The surface this nanobody covered was mostly helical: a hydrophobic patch of leucine, isoleucine and valine side chains, bordered by lysines, arginines, a glutamine and a short loop. It belongs to a transcriptional regulator from Fusobacterium, and the sequence used may represent just one domain of that protein.

Target sequence: MEQIILKNQTSILTAEEVASICKVKIGKAYQIIRVLNKELEKKGFLTLRGRVNREYLLERLGLKESA

Starting nanobody (VHH): AVQLQASGGGFVQPGGSLRLSCAASGFTLPIFTDGWFRQAPGKEREFVSAIDAFIRITYYADSVKGRFTISRDNSKNTVYLQMNSLRAEDTATYYCARVEDDDEDTVGRPEEYSVWGQGTQVTVSS

All structures and effects described here came from computational prediction, and none was confirmed by experiment. Residues are numbered sequentially along each chain, without an antibody numbering scheme.

In the starting model, Phe54 of the binder's CDR2 lay against target Ile32, Leu36, Leu57, Arg60 and Leu61, and its backbone hydrogen-bonded to Arg60. Binder Ile55 covered target Gln31, Ile32 and Val35, and binder Ile57 also met Gln31. From CDR1, Pro30 and Ile31 rested on target Leu61, with Ile31 also reaching target Cys22. Binder Asp52 and Asp102 formed salt bridges with target Lys28, while Asp101 of CDR3 sat against the target loop at Val24 and Lys25. Each trial was compared with the parent sequence, meaning the best design up to that point.

Trial 1 combined I55F/D102E, and predicted binding moved downward. The variant could not be placed on the target with confidence, so its contacts were unknown. A phenyl ring may have been too bulky beside the target helix, or the longer glutamate may have paired poorly with target Lys28, but the two effects could not be separated.

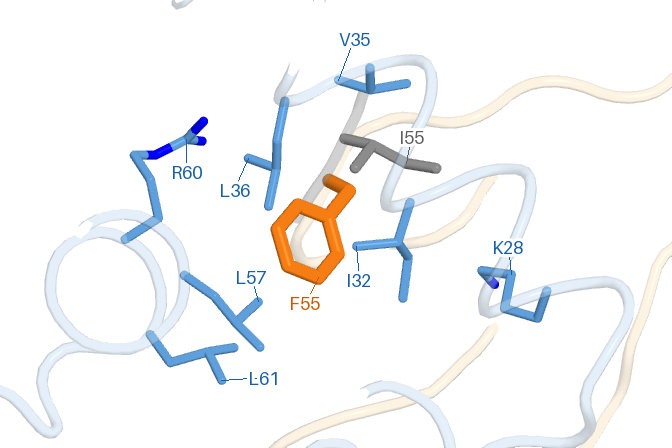
I55F near target Lys28, Ile32, Val35 and Leu36, with the old side chain in gray, the new one in orange and target residues in blue. In every panel, a dashed line is a polar contact in that particular model; a bond that most other predictions lack is treated as absent in the text.

Trial 2 made I55L, and predicted affinity increased relative to the parent sequence. Leucine touched the same target residues as isoleucine: Gln31, Ile32 and Val35. Since the two are isomers, the likely difference was shape, with a branch farther from the backbone fitting this helix better. Binder Arg56 also came close to target Arg60, a pairing of like charges that did not cancel the gain. I55L was carried forward.

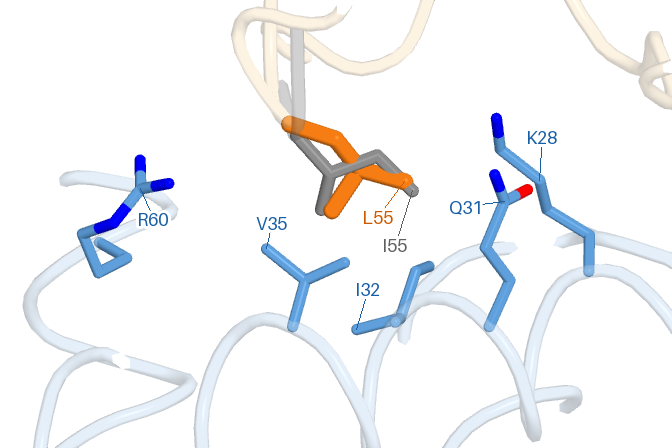
I55L with target Lys28, Gln31, Ile32, Val35 and Arg60.

For the binder carrying Y59T in trial 3, modelled association was on par with the parent sequence. Binder Tyr59 had only grazed target Gln31, and threonine made no lasting contact, so there was apparently little to lose. Tyrosine stayed.

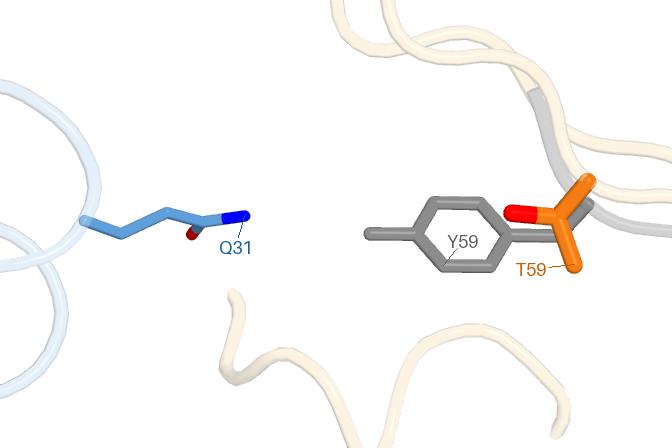
Y59T beside target Gln31.

Trial 4 tested F54Y, and the direction of predicted binding was steeply downward. No reliable pose emerged. Tyrosine adds only a hydroxyl, but the original ring sat among target Ile32, Leu36, Leu57 and Leu61. A polar group there would plausibly crowd the patch or give up water without finding a hydrogen-bond partner.

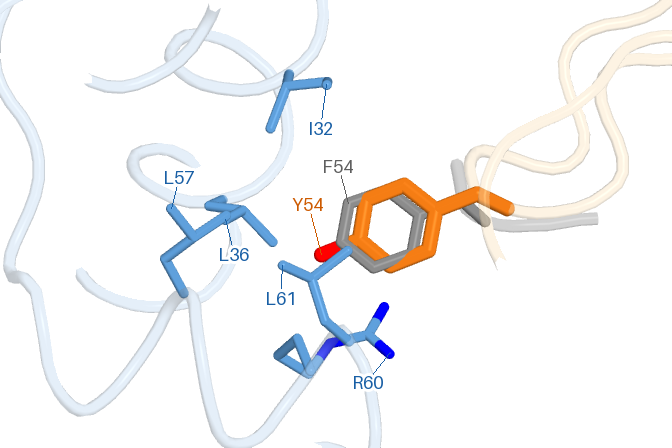
F54Y with target Ile32, Leu36, Leu57, Arg60 and Leu61.

Following F54L/L55I in trial 5, computed affinity decreased. Binder Leu54 kept the backbone hydrogen bond to target Arg60 but no longer reached target Leu36 or Leu57, suggesting that it filled the patch less well. Binder Ile57 settled against target Gln31, and binder Arg56 moved away from Arg60. Because L55I also undid the earlier gain, the loss could not be assigned to position 54 alone.

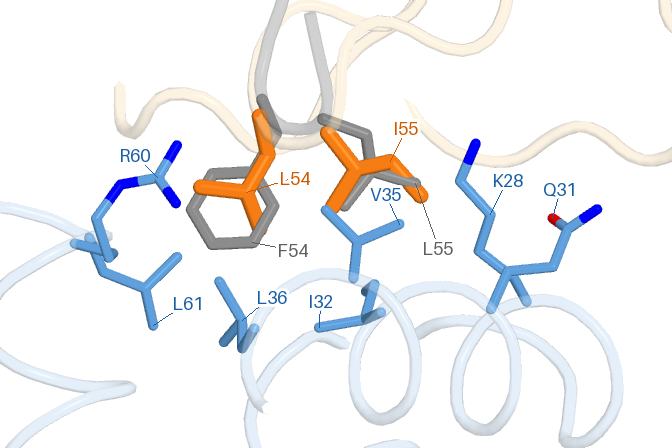
F54L/L55I with target Gln31, Ile32, Val35, Leu36, Arg60 and Leu61.

With I57V in trial 6, predicted association was disfavored relative to the parent sequence. Binder Ile57 had lightly brushed target Gln31 and Val35, whereas valine held no steady contact. Binder Phe54 also lost its contact with target Leu57, so the shorter side chain may have changed how CDR2 sat in this background.

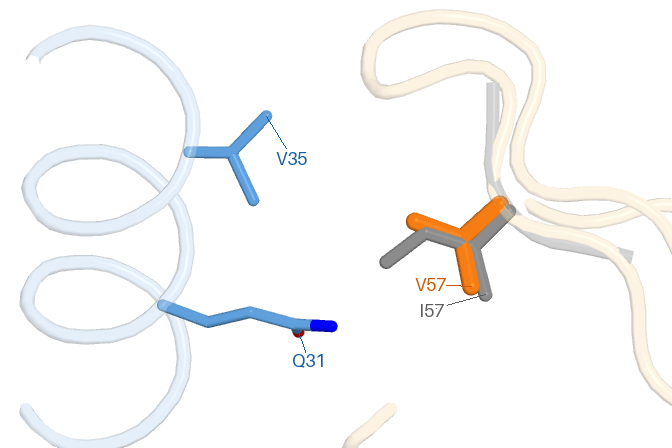
I57V beside target Gln31 and Val35.

Trial 7 paired T33V/D102A, and predicted binding went upward. Binder Ala102 gave up the salt bridge to target Lys28 and hydrogen-bonded to that residue through its backbone instead. Binder Val33 just reached Lys28, where threonine had made no stable contact, and binder Tyr59 gained a hydrogen bond to target Gln31. With binder Asp52 still paired to the lysine, a second carboxylate was perhaps dispensable. Neither substitution was tested alone, and both entered the parent sequence.

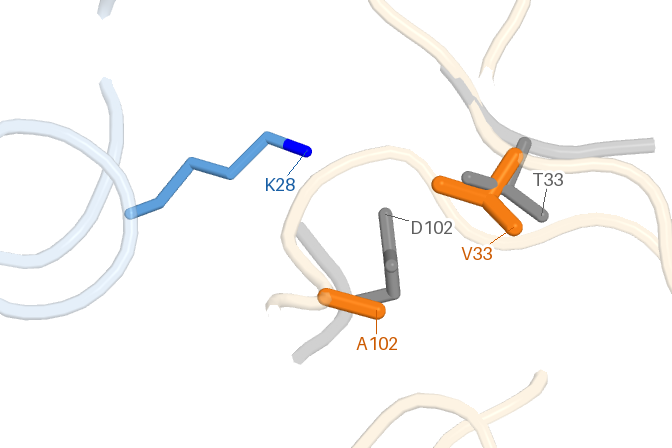
T33V/D102A around target Lys28.

After D52Q in trial 8, expected affinity decreased sharply. Glutamine is longer and neutral, so it could not preserve the salt bridge to target Lys28, and the complex had no dependable arrangement. This suggested that the charge or short reach of Asp52 mattered greatly, at least once Asp102 was gone.

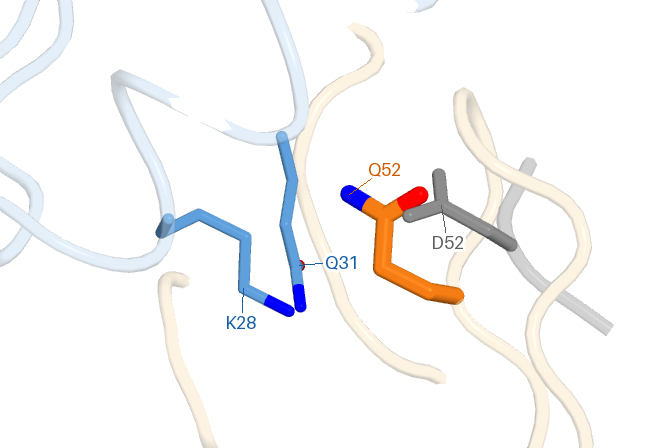
D52Q with target Lys28 and Gln31.

For the binder carrying L29S/I57T/V107A in trial 9, modelled association was favored over the parent sequence. Binder positions 29 and 107 made no consistent target contact before or after, and Thr57 skimmed target Gln31 and Val35 much as isoleucine had. The new contact lay elsewhere, between binder Glu104 and Gln31. The contacts of the substituted residues did not explain the gain, though threonine is about the size of valine, so a shorter residue at 57 was not always a liability. All three substitutions were kept.

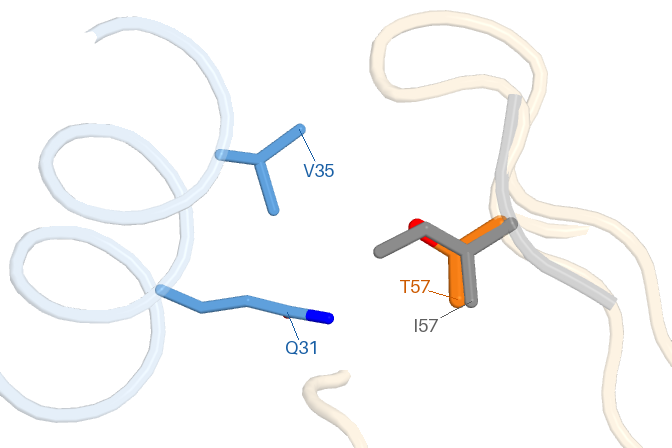
I57T beside target Gln31 and Val35.

Trial 10 made the reversal L55I, and predicted binding turned downward. Target Gln31, Ile32 and Val35 remained in contact. This mirrored trial 2 in a new background and supported the inference that side-chain shape mattered even when the neighbors stayed the same.

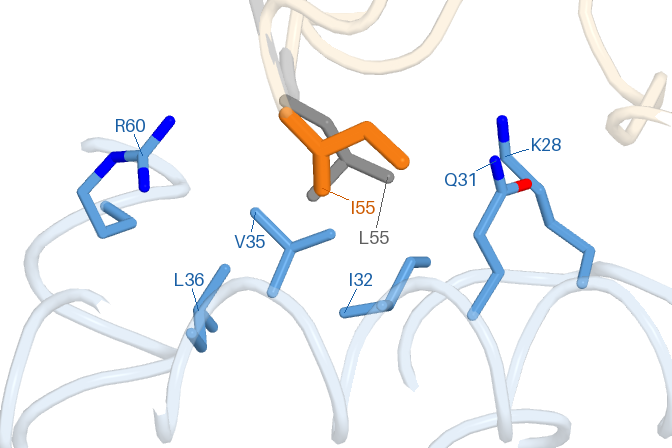
L55I with target Lys28, Gln31, Ile32, Val35, Leu36 and Arg60.

Following D101A in trial 11, computed affinity fell a long way. Binder Asp101 had nestled against target Val24 and Lys25 and hydrogen-bonded to the Lys25 backbone. Alanine lost these interactions and touched target Lys28 instead. Binder Asp103 also lost its packing against Lys28, as did binder Glu104 against target Gln31, which suggested that Asp101 held this stretch of CDR3 in place.

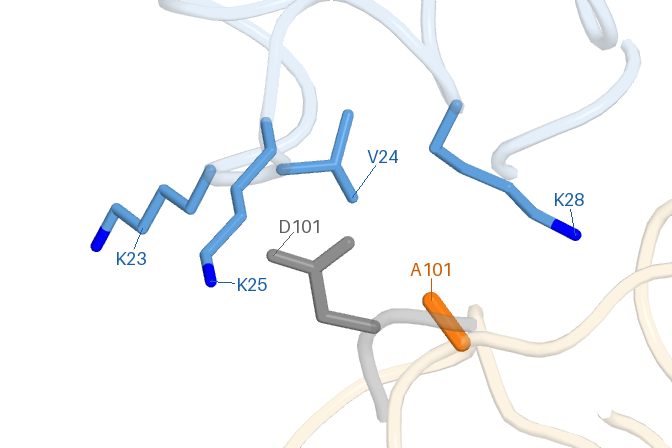
D101A with target Lys23, Val24, Lys25 and Lys28.

With F54M/E104D in trial 12, predicted association was strongly disfavored. Methionine kept most of the ring's contacts but traded target Leu57 for Leu36, and binder Pro30 settled onto target Leu61. Binder Asp104, one methylene shorter than glutamate, lost both the contact with target Gln31 and a salt bridge to target Arg34. The missing ring, the shorter reach or both could have been responsible.

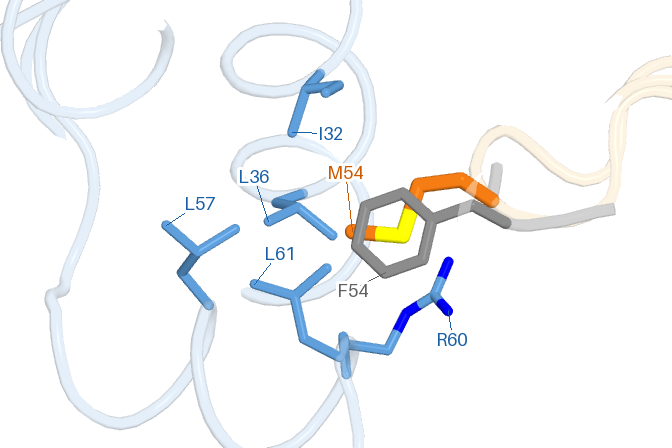
F54M with target Ile32, Leu36, Leu57, Arg60 and Leu61.

Trial 13 brought together R56G/D101Y/E104D, and modelled binding moved far downward. There was no trustworthy pose to inspect. Glycine removed a positive charge near target Arg60, but any benefit was presumably outweighed by a looser CDR2 or by changing the acidic residues that had engaged target Lys25 and Arg34.

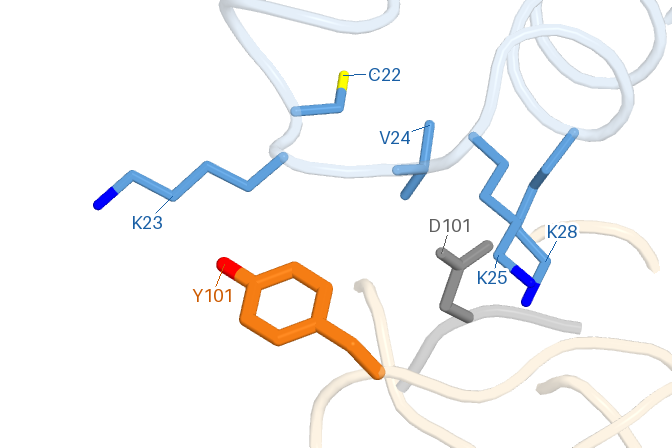
D101Y with target Cys22, Lys23, Val24, Lys25 and Lys28.

After D52G/D101W in trial 14, predicted affinity decreased greatly. The binding geometry was again uncertain. The pair removed both the carboxylate facing target Lys28 and the one bonded to the target loop, and each position had already proved sensitive when changed alone.

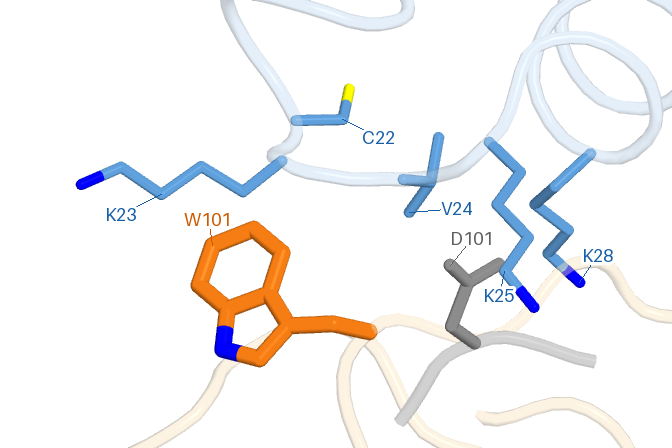
D101W, with the variant laid onto the earlier design's pose, beside target Cys22, Lys23, Val24, Lys25 and Lys28.

For the binder carrying D101V in trial 15, computed association was heavily disfavored relative to the parent sequence. No convincing placement was found. Valine is close to aspartate in size, but its side chain cannot accept a hydrogen bond from the backbone of target Lys25. Together with the alanine result, this pointed to a need for aspartate's polar chemistry.

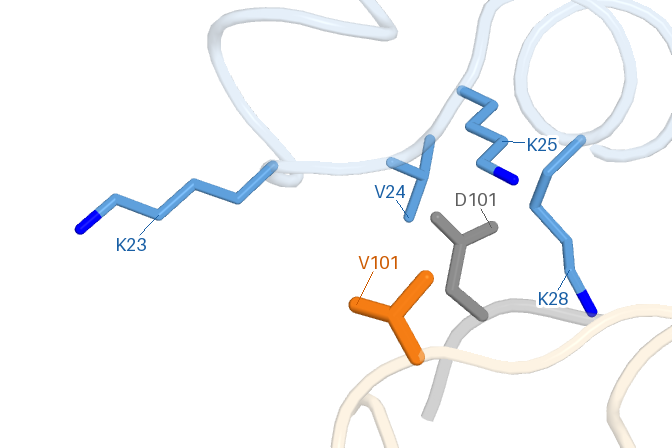
D101V with target Lys23, Val24, Lys25 and Lys28.

Trial 16 combined P30N/L55I, and the direction of predicted binding was downward. Binder Asn30 formed a hydrogen bond to the backbone of target Leu61, which proline had only brushed, while binder Ile55 kept the usual neighbors. L55I had been unfavorable alone and could account for the drop, leaving the effect of P30N unresolved.

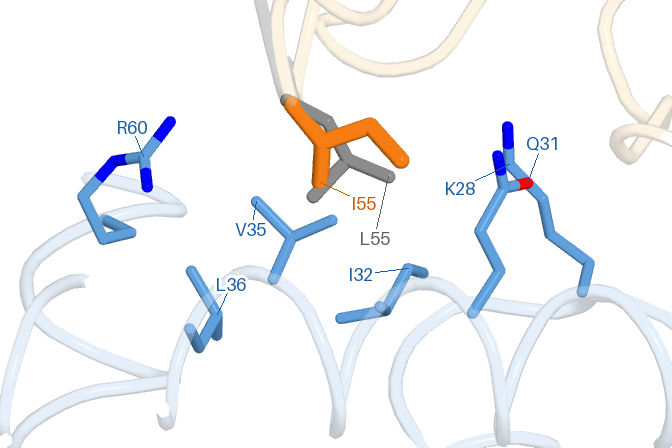
L55I among target Lys28, Gln31, Ile32, Val35, Leu36 and Arg60.

The best design overall was the one from trial 9, carrying L29S/T33V/I55L/I57T/D102A/V107A. It ranked far above the start in predicted binding, and its interface was modelled with confidence.

Final sequence: AVQLQASGGGFVQPGGSLRLSCAASGFTSPIFVDGWFRQAPGKEREFVSAIDAFLRTTYYADSVKGRFTISRDNSKNTVYLQMNSLRAEDTATYYCARVEDADEDTAGRPEEYSVWGQGTQVTVSS

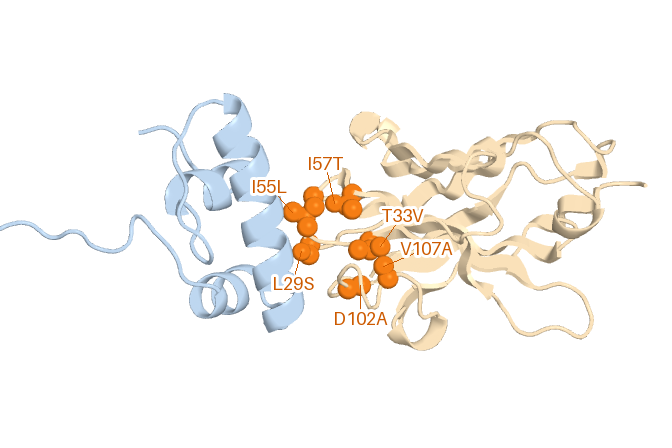
The whole final complex, with the target in pale blue, the binder in pale orange and the side chains that differ from the start as orange spheres.

For this target, the predictions favored a closely fitted hydrophobic center in CDR2: phenylalanine at binder position 54 against target Ile32, Leu57, Arg60 and Leu61, and leucine at 55 against target Gln31, Ile32 and Val35. Binder Ile31 added contact with target Cys22 and Leu61, although it was never varied.

Around that center, the predictions favored acidic side chains in particular places: binder Asp52 for target Lys28, Asp101 for the backbone of target Lys25, and probably Glu104 for target Arg34, though Glu104 was never changed alone. Not every salt bridge was needed, since alanine at binder position 102, introduced with Val33, outranked the original aspartate. The substitutions to avoid, on the evidence of single changes, were tyrosine at binder position 54, isoleucine at 55, valine at 57, glutamine at 52, and alanine or valine at 101. Aliphatic residues at 54 and aromatic ones at 55 or 101 were also disfavored in the models, but were seen only alongside other substitutions.